The site on this Hpt domain-containing protein from Spirochaetota posed a mixed chemical problem: its helices and loops presented nonpolar side chains and exposed backbone alongside charged residues. A nanobody had to cover the greasy surface while leaving polar groups with either a partner or access to water. All structures and binding outcomes here were computational predictions, not measurements, and only experiments could confirm them.

Target sequence: MMLQFWTMNNPAYPFIENLDEVLERLGGNKALLMKLLGKFGTAYRESGAELIRLLREGQREEAYRLVHSIKGVSSNLGIGALYRSAIELEQKMKSGAYDPLLPETVAFCAELDVTLKYL

Starting nanobody: QVQLVESGGGLVQPGGSLRLSCAASGFTFSYSVMGWFRQDPGKEREFVAALMWNSGVTAYADSVKGRFTISRDNAKNTLYLQMNNPKPEDTAVYYCARYDVKTSVSGSRVYLYWGQGTQVTVSS

This is the structural model for those sequences.
């Protein structure tokens, strides 16, 4: 409750949850956080389209690794909604579901778009 | 906001063909998906085919691969299902469906939004 309220009151990066914890892990260094978010934006700008392409082409291992990578970075940077979406998609992939048009795949791509819009 | 209107259903003989249409509007999301589902009497709705609007990526149920083709007309905002070589087991109510993406501070979620359905009957 309080965490979501705090996150919603951070207009620069409303998608970061637990901002105090994220900053604490970075020694309170806001400039470093902004640099890491910039690197995230550069690294994953095209990843929604890439994921769809990989799944369409049957490149399951590469698709899984892409989702797994975004999950890890999202966790480290406090990008909670994207992190949870990545978990749900990763669970579907572990169960053998690699259809590019799964609702979980579309939701993940949508959430990635939302995150990138702020970067 | 989204209006889905199916048409084109009816009676068809095995080995014939039929084309279903679904009028739609309001595509503002890069990963918008539309598709076709069907429901046999007394059964759950089952997936038939889907298409991601911007990329053209498609998916088909195994039972219809090679016989049905999903396509779109961007100018008319219309989704099509071309049903070739239909079989009696393809008899069903066919529903147009759209992935409706809702985004909030808690995340993005996908919901299925349905049309009213159109009956397809494949006589023996």
């Amino acid at each position: 409750m309080m965490l979501q309220f705090w996150t919603m009151n951070n207009p620069a990066y409303p998608f970061i949850e637990n901002l105090d914890e994220v900053l604490e892990r970075l020694g309170g260094n806001k400039a470093l956080l902004m640099k890491l978010l910039g690197k995230f934006g550069t690294a994953y700008r095209e990843s929604g389209a890439e994921l769809i392409r990989l799944l369409r082409e049957g490149q399951r291992e590469e698709a899984y690794r892409l989702v797994h990578s975004i999950k890890g970075v999202s966790s480290n940077l406090g990008i909670g909604a994207l992190y949870r979406s990545a978990i749900e998609l990763e669970q579907k992939m572990k169960s053998g579901a690699y259809d590019p048009l799964l609702p979980e795949t579309v939701a993940f791509c949508a959430e990635l778009d939302v995150t990138l819009k702020y970067l | 906001q989204v209006q889905l209107v199916e048409s084109g259903g009816g009676l068809v003989q095995p080995g014939g063909s039929l084309r279903l249409s679904c009028a739609a509007s309001g595509f503002t999301f890069s990963y918008s998906v539309m598709g076709w589902f069907r429901q046999d009497p007394g059964k759950e709705r089952e997936f038939v085919a889907a298409l991601m609007w911007n990329s053209g990526v498609t998916a088909y149920a195994d039972s219809v691969k090679g016989r049905f083709t999903i396509s779109r007309d961007n100018a008319k905002n219309t989704l099509y299902l071309q049903m070739n070589n239909p079989k009696p087991e393809d008899t069903a109510v066919y529903y147009c469906a759209r992935y409706d993406v809702k985004t909030s501070v808690s995340g993005s979620r996908v919901y299925l939004y349905w049309g009213q359905g159109t009956q397809v009957t494949v006589s023996s």

Numbering ran sequentially along each chain, without an antibody scheme. Initially, the binder's CDR1 residues F29 and Y31 lay against target A110 and G48/C109, respectively, while CDR2 reached target I52, R56 and L101. CDR3 spanned the target from L101 to V114. Each step altered the incumbent, the best design up to that point.

L51I + S108Y was expected to reduce affinity. Binder L51, in CDR2, had only grazed target L101, whereas S108, in CDR3, had rested against target A110 and E111 and hydrogen-bonded to E111 through both backbone and side chain. A bulky tyrosine might have disrupted that short-range pairing, but the variant had no reliable pose, and the two effects could not be separated.

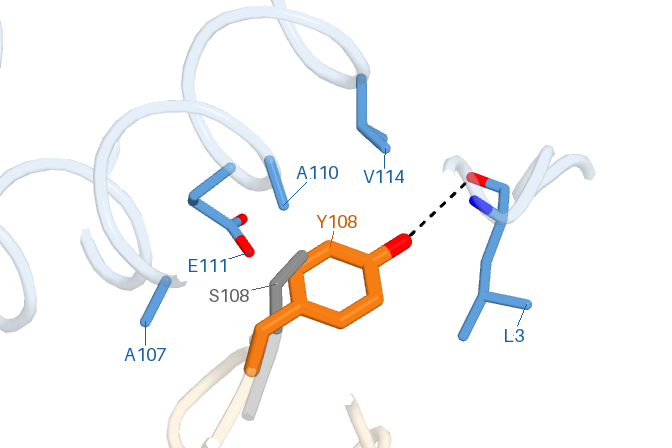
Binder S108Y near target A107, A110, E111 and V114, with the old side chain gray, the new one orange and target residues blue. These views use one predicted model apiece and draw its polar contacts as dashes; only those that persist from model to model count as bonds in the text.

With S30I + L51I, predicted affinity decreased sharply. Binder S30, in CDR1, had made no persistent contact, and L51 was marginal to the interface, so the old contacts did not explain the loss. Two new β-branched residues might have disturbed the loops, although no dependable complex emerged to show it.

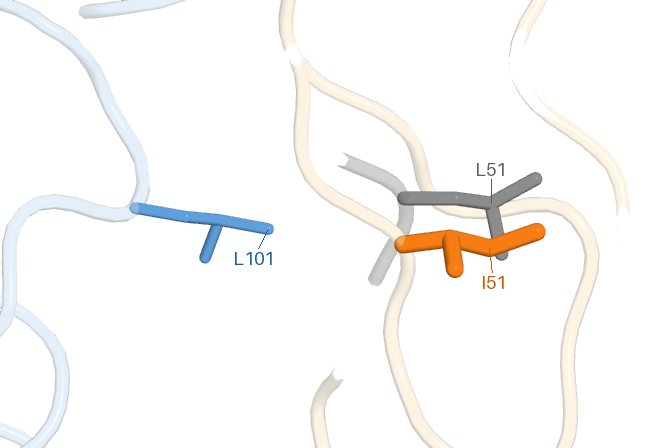
Binder L51I beside target L101.

T58N made the modelled interaction stronger. The CDR2 threonine had merely brushed target L101; asparagine hydrogen-bonded to target R56 through both its backbone and its side chain. An amide oxygen is a natural acceptor for arginine, which plausibly contributed to the gain. Binder L112, in CDR3, also came to rest on target P103. The T58N design became the incumbent.

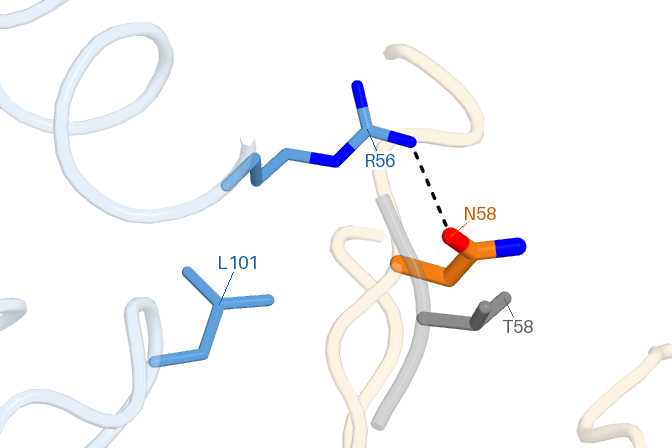
Binder T58N with target R56 and L101.

L51G was strongly disfavored by the calculation. The leucine had scarcely reached target L101, yet without it the binder could not be placed with confidence. So small a contact did not account for the result; altered packing or flexibility at the base of CDR2 was a possible cause.

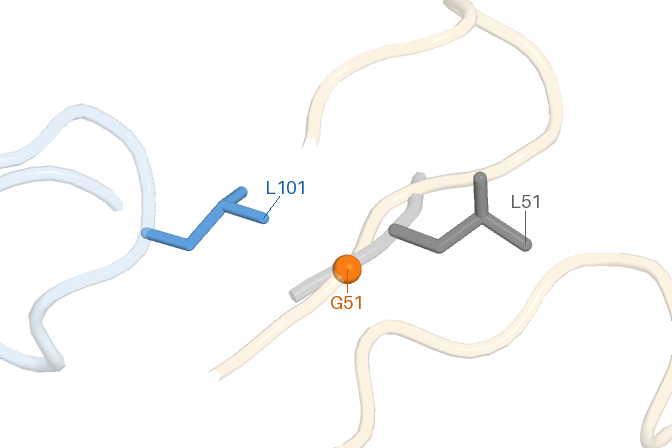
Binder L51G next to target L101.

A59M + T103K was predicted to be severely damaging, and the variant's binding geometry was uncertain. Binder A59, in CDR2, had sat against the target loop at P100 and L101, and binder T103, in CDR3, against target V114. Methionine could have crowded the loop, or lysine could have brought an unpaired charge to a nonpolar surface.

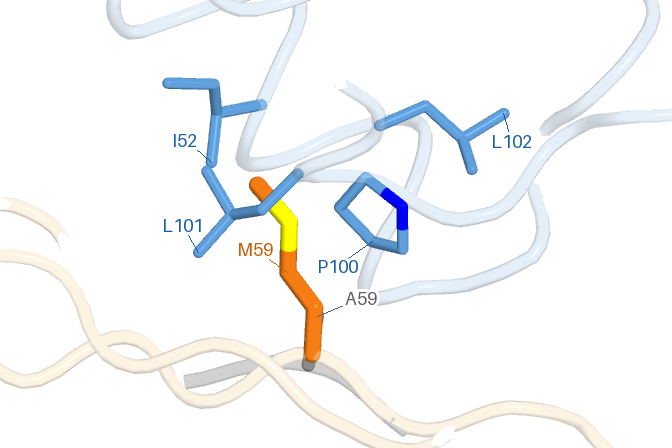
Binder A59M, overlaid on the earlier design's pose, with target I52, P100, L101 and L102.

The modelled interaction became much weaker with Y99V. This CDR3 tyrosine had hydrogen-bonded to the backbone of target L101 while packing against target L101, P103 and V106. Valine remained hydrophobic but had neither the reach nor the hydroxyl, and either deficit might explain why no convincing pose was found.

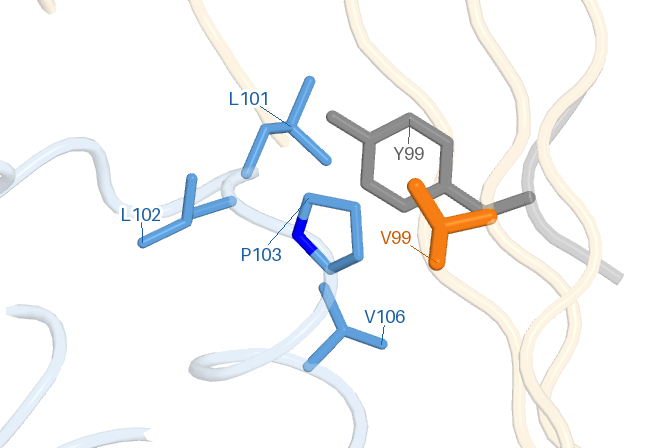
Binder Y99V among target L101, L102, P103 and V106.

A59V + S106N was expected to reduce affinity greatly, and gave no trustworthy complex. Binder S106, in CDR3, had been only loosely associated with target A81 and R84, while A59 lay directly on target P100 and L101. This second enlargement of A59 again suggested limited room, but it too came with another substitution.

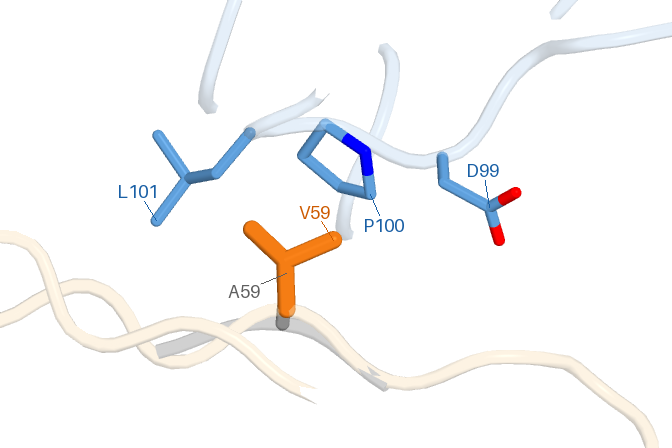
Binder A59V, laid onto the earlier design's pose, near target D99, P100 and L101.

For S106E + V110W, predicted affinity fell steeply. Binder V110, in CDR3, had nestled against target P103, V106 and A107, a patch where an indole might have been too large. Glutamate in place of binder S106 could in principle have paired with target R84, but the pose was too uncertain to support such a contact or to single out either change.

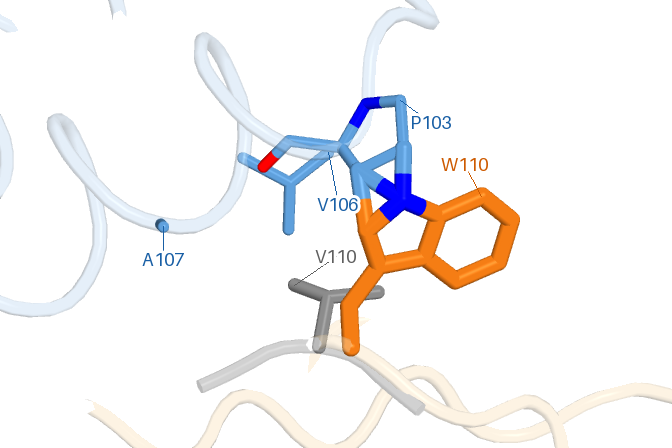
Binder V110W facing target P103, V106 and A107.

The calculation heavily disfavored Y99S. Serine retained a hydroxyl, but probably held it too close to the binder's main chain to reach the backbone of target L101. It also lacked the ring that had covered target L101, P103 and V106. The binding arrangement was left unresolved.

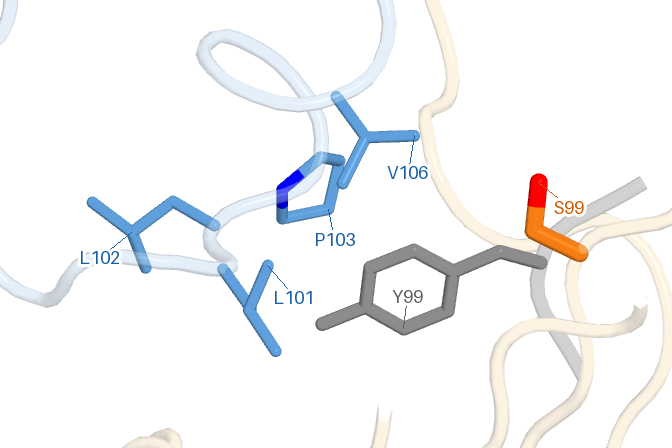
Binder Y99S, superimposed on the earlier design's pose, with target L101, L102, P103 and V106.

N58L weakened the modelled interaction considerably. Binder N58 had hydrogen-bonded to target R56, and leucine, although similar in size, offered arginine no side-chain acceptor. With no reliable pose to inspect, the likeliest inference was that this incumbent preferred a polar residue here.

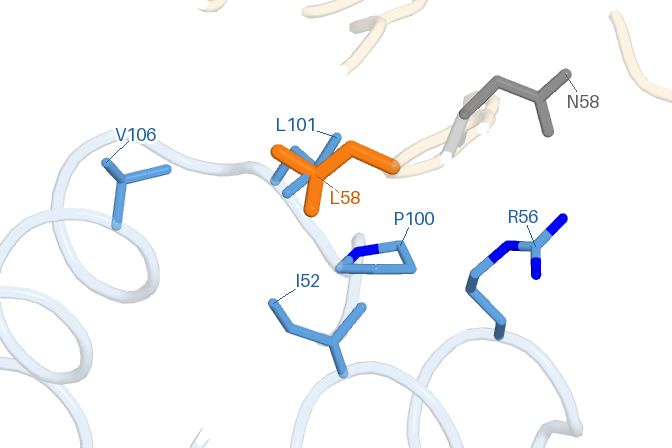
Binder N58L, placed on the earlier design's pose, near target I52, R56, P100, L101 and V106.

Y99F was predicted to be highly damaging. Phenylalanine preserved the ring that had lain on target L101, P103 and V106, removing only the hydroxyl, yet the binder no longer docked convincingly. This pointed to the hydrogen bond with the target L101 backbone as important in itself, perhaps because a covered backbone group needs a partner to replace water.

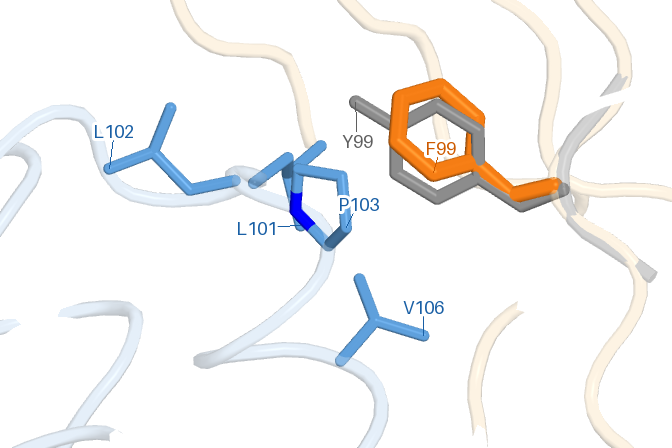
Binder Y99F, overlaid on the earlier design's pose, with target L101, L102, P103 and V106.

Y99W + V110H brought a large decrease in predicted affinity. The two original binder residues had shared target P103 and V106. Tryptophan would have moved the hydrogen-bond donor and widened the ring, while histidine would have put a polar ring on the nonpolar patch. Either could have caused the poorly defined pose.

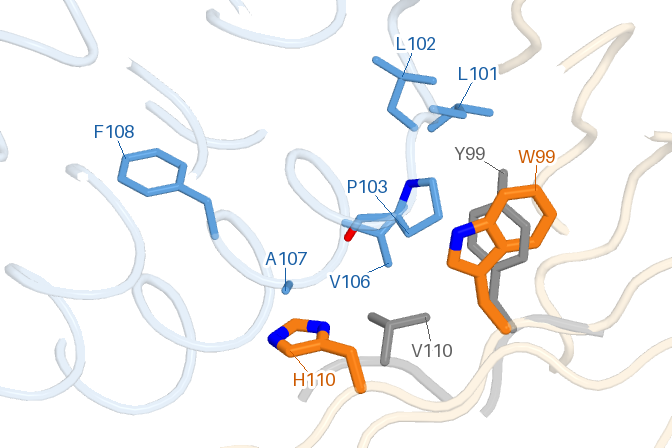
Binder Y99W and V110H, laid onto the earlier design's pose, with target L101, L102, P103, V106, A107 and F108.

T103A + L112M was expected to enhance affinity substantially. Binder T103 had packed on target V114, whereas alanine only skimmed target A110 and V114; methionine kept the leucine's contact with target P103. Elsewhere, binder V105 gained packing against target P14 and F15, framework K65 hydrogen-bonded to the backbone of target R56, and binder V57 lost its contact with that arginine. A smaller residue and a more flexible one may have let CDR3 settle differently, though neither could be credited alone. Both were carried into the new incumbent.

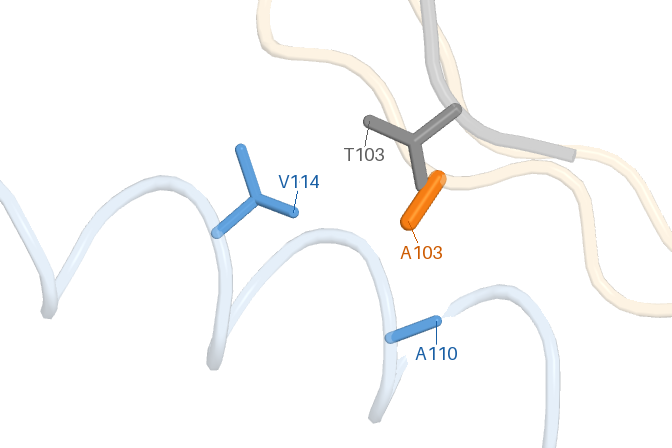
Binder T103A beside target A110 and V114.

S104Q left predicted affinity essentially unchanged. Serine and glutamine alike made only glancing contact with target E111 and V114, suggesting that this CDR3 position was exposed enough to accept a longer polar side chain without profiting from it. The incumbent kept its serine.

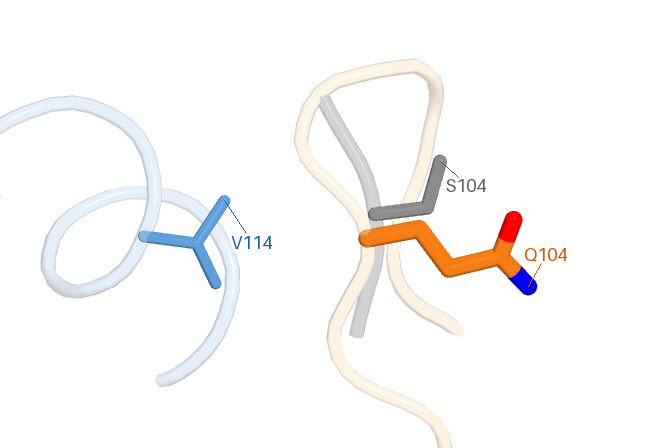
Binder S104Q near target V114.

With A103W + V105H, the modelled interaction grew far weaker, and no credible pose remained. Binder V105 had occupied a hydrophobic patch formed by target P14, F15, V114 and Y118, where the more polar histidine might have fitted poorly. Tryptophan also added great bulk where binder A103 had just reached target A110 and V114. Their contributions were not separable.

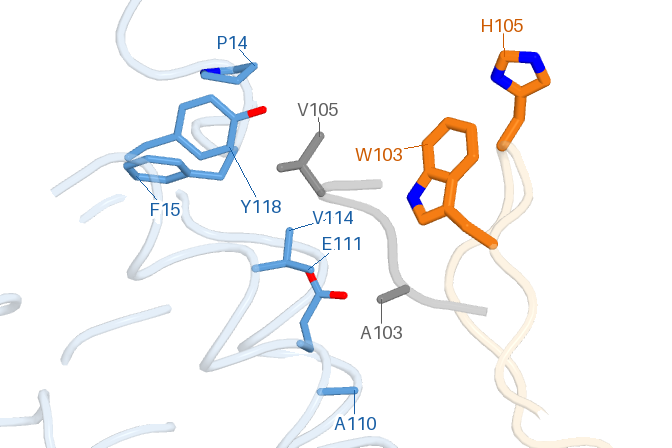
Binder A103W and V105H, superimposed on the earlier design's pose, with target P14, F15, A110, E111, V114 and Y118.

L51G, applied to the current incumbent, was favored by the calculation. Position 51 stayed marginal to target L101, but binder framework F47 now packed on that leucine, and binder V57 returned to target R56. Binder N58 lost its side-chain hydrogen bond to R56 while keeping the backbone one. The same substitution had been strongly disfavored before T103A + L112M, so its effect depended on the background. Possibly a looser CDR2 helped only once CDR3 was better seated. G51 joined the incumbent.

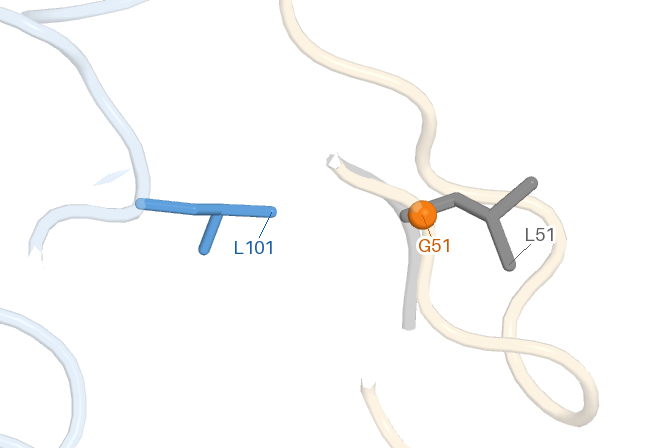
Binder L51G alongside target L101.

Y99D caused predicted affinity to drop markedly, with no well-defined complex. Aspartate lacked both the tyrosine's ring and its donor hydroxyl, and would have placed a negative charge near nonpolar target L101, P103 and V106. As with the other replacements, the result was consistent with a need for both packing and a precisely placed hydrogen bond.

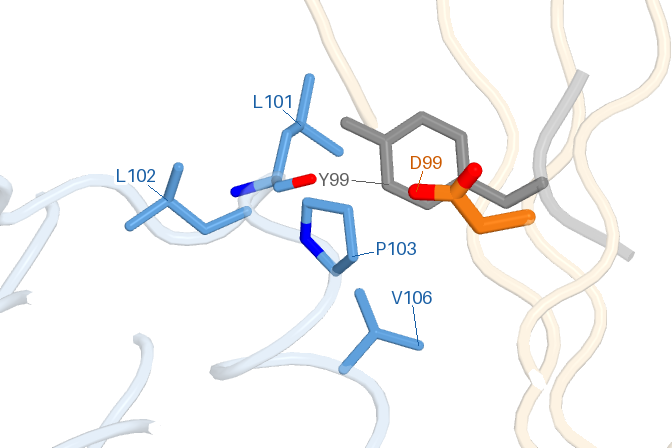
Binder Y99D among target L101, L102, P103 and V106.

M112E was expected to reduce affinity drastically. Binder leucine and methionine had both packed against the ring of target P103, which offers a carboxylate no compensating partner. The cost of shielding that charge from water was a plausible reason, although the variant's pose was too doubtful to confirm it.

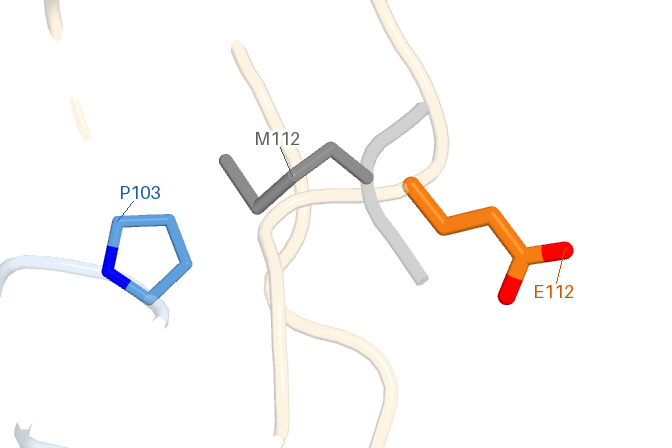
Binder M112E, overlaid on the earlier design's pose, beside target P103.

The best design overall carried L51G + T58N + T103A + L112M. Its predicted affinity was far greater than that of the starting nanobody, and its interface was modelled with confidence.

Final nanobody: QVQLVESGGGLVQPGGSLRLSCAASGFTFSYSVMGWFRQDPGKEREFVAAGMWNSGVNAYADSVKGRFTISRDNAKNTLYLQMNNPKPEDTAVYYCARYDVKASVSGSRVYMYWGQGTQVTVSS

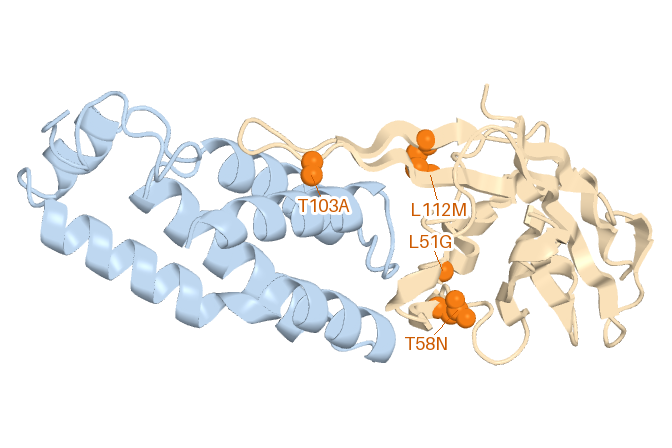
The final complex, with the target pale blue, the binder pale orange and side chains that differ from the start as orange spheres.

Taken together, the predictions favored a binder that enclosed the target loop around L101, using binder F47, A50, A59 and Y99. Tyrosine at 99 was the clearest requirement, supplying a ring for packing and a hydroxyl for the target backbone. Compact nonpolar side chains at binder 105 and 110 suited the target patches at P14/F15/V114/Y118 and P103/V106/A107, and an aliphatic residue at binder 112 covered target P103. Polar contacts completed the modelled interface: binder S108 with target E111, binder N58 and K65 with target R56, and a salt bridge from binder D62 to target R60. Asparagine was preferred at 58, although only its backbone bond persisted.

The calculations argued against replacing binder Y99, even with phenylalanine, and against leucine at 58 or glutamate at 112. Larger residues at binder 59, 103, 105, 108 and 110 were also disfavored, but only in paired substitutions, making that warning less certain. Binder 104 tolerated glutamine, and glycine at 51 was favored only in the design that already carried A103 and M112.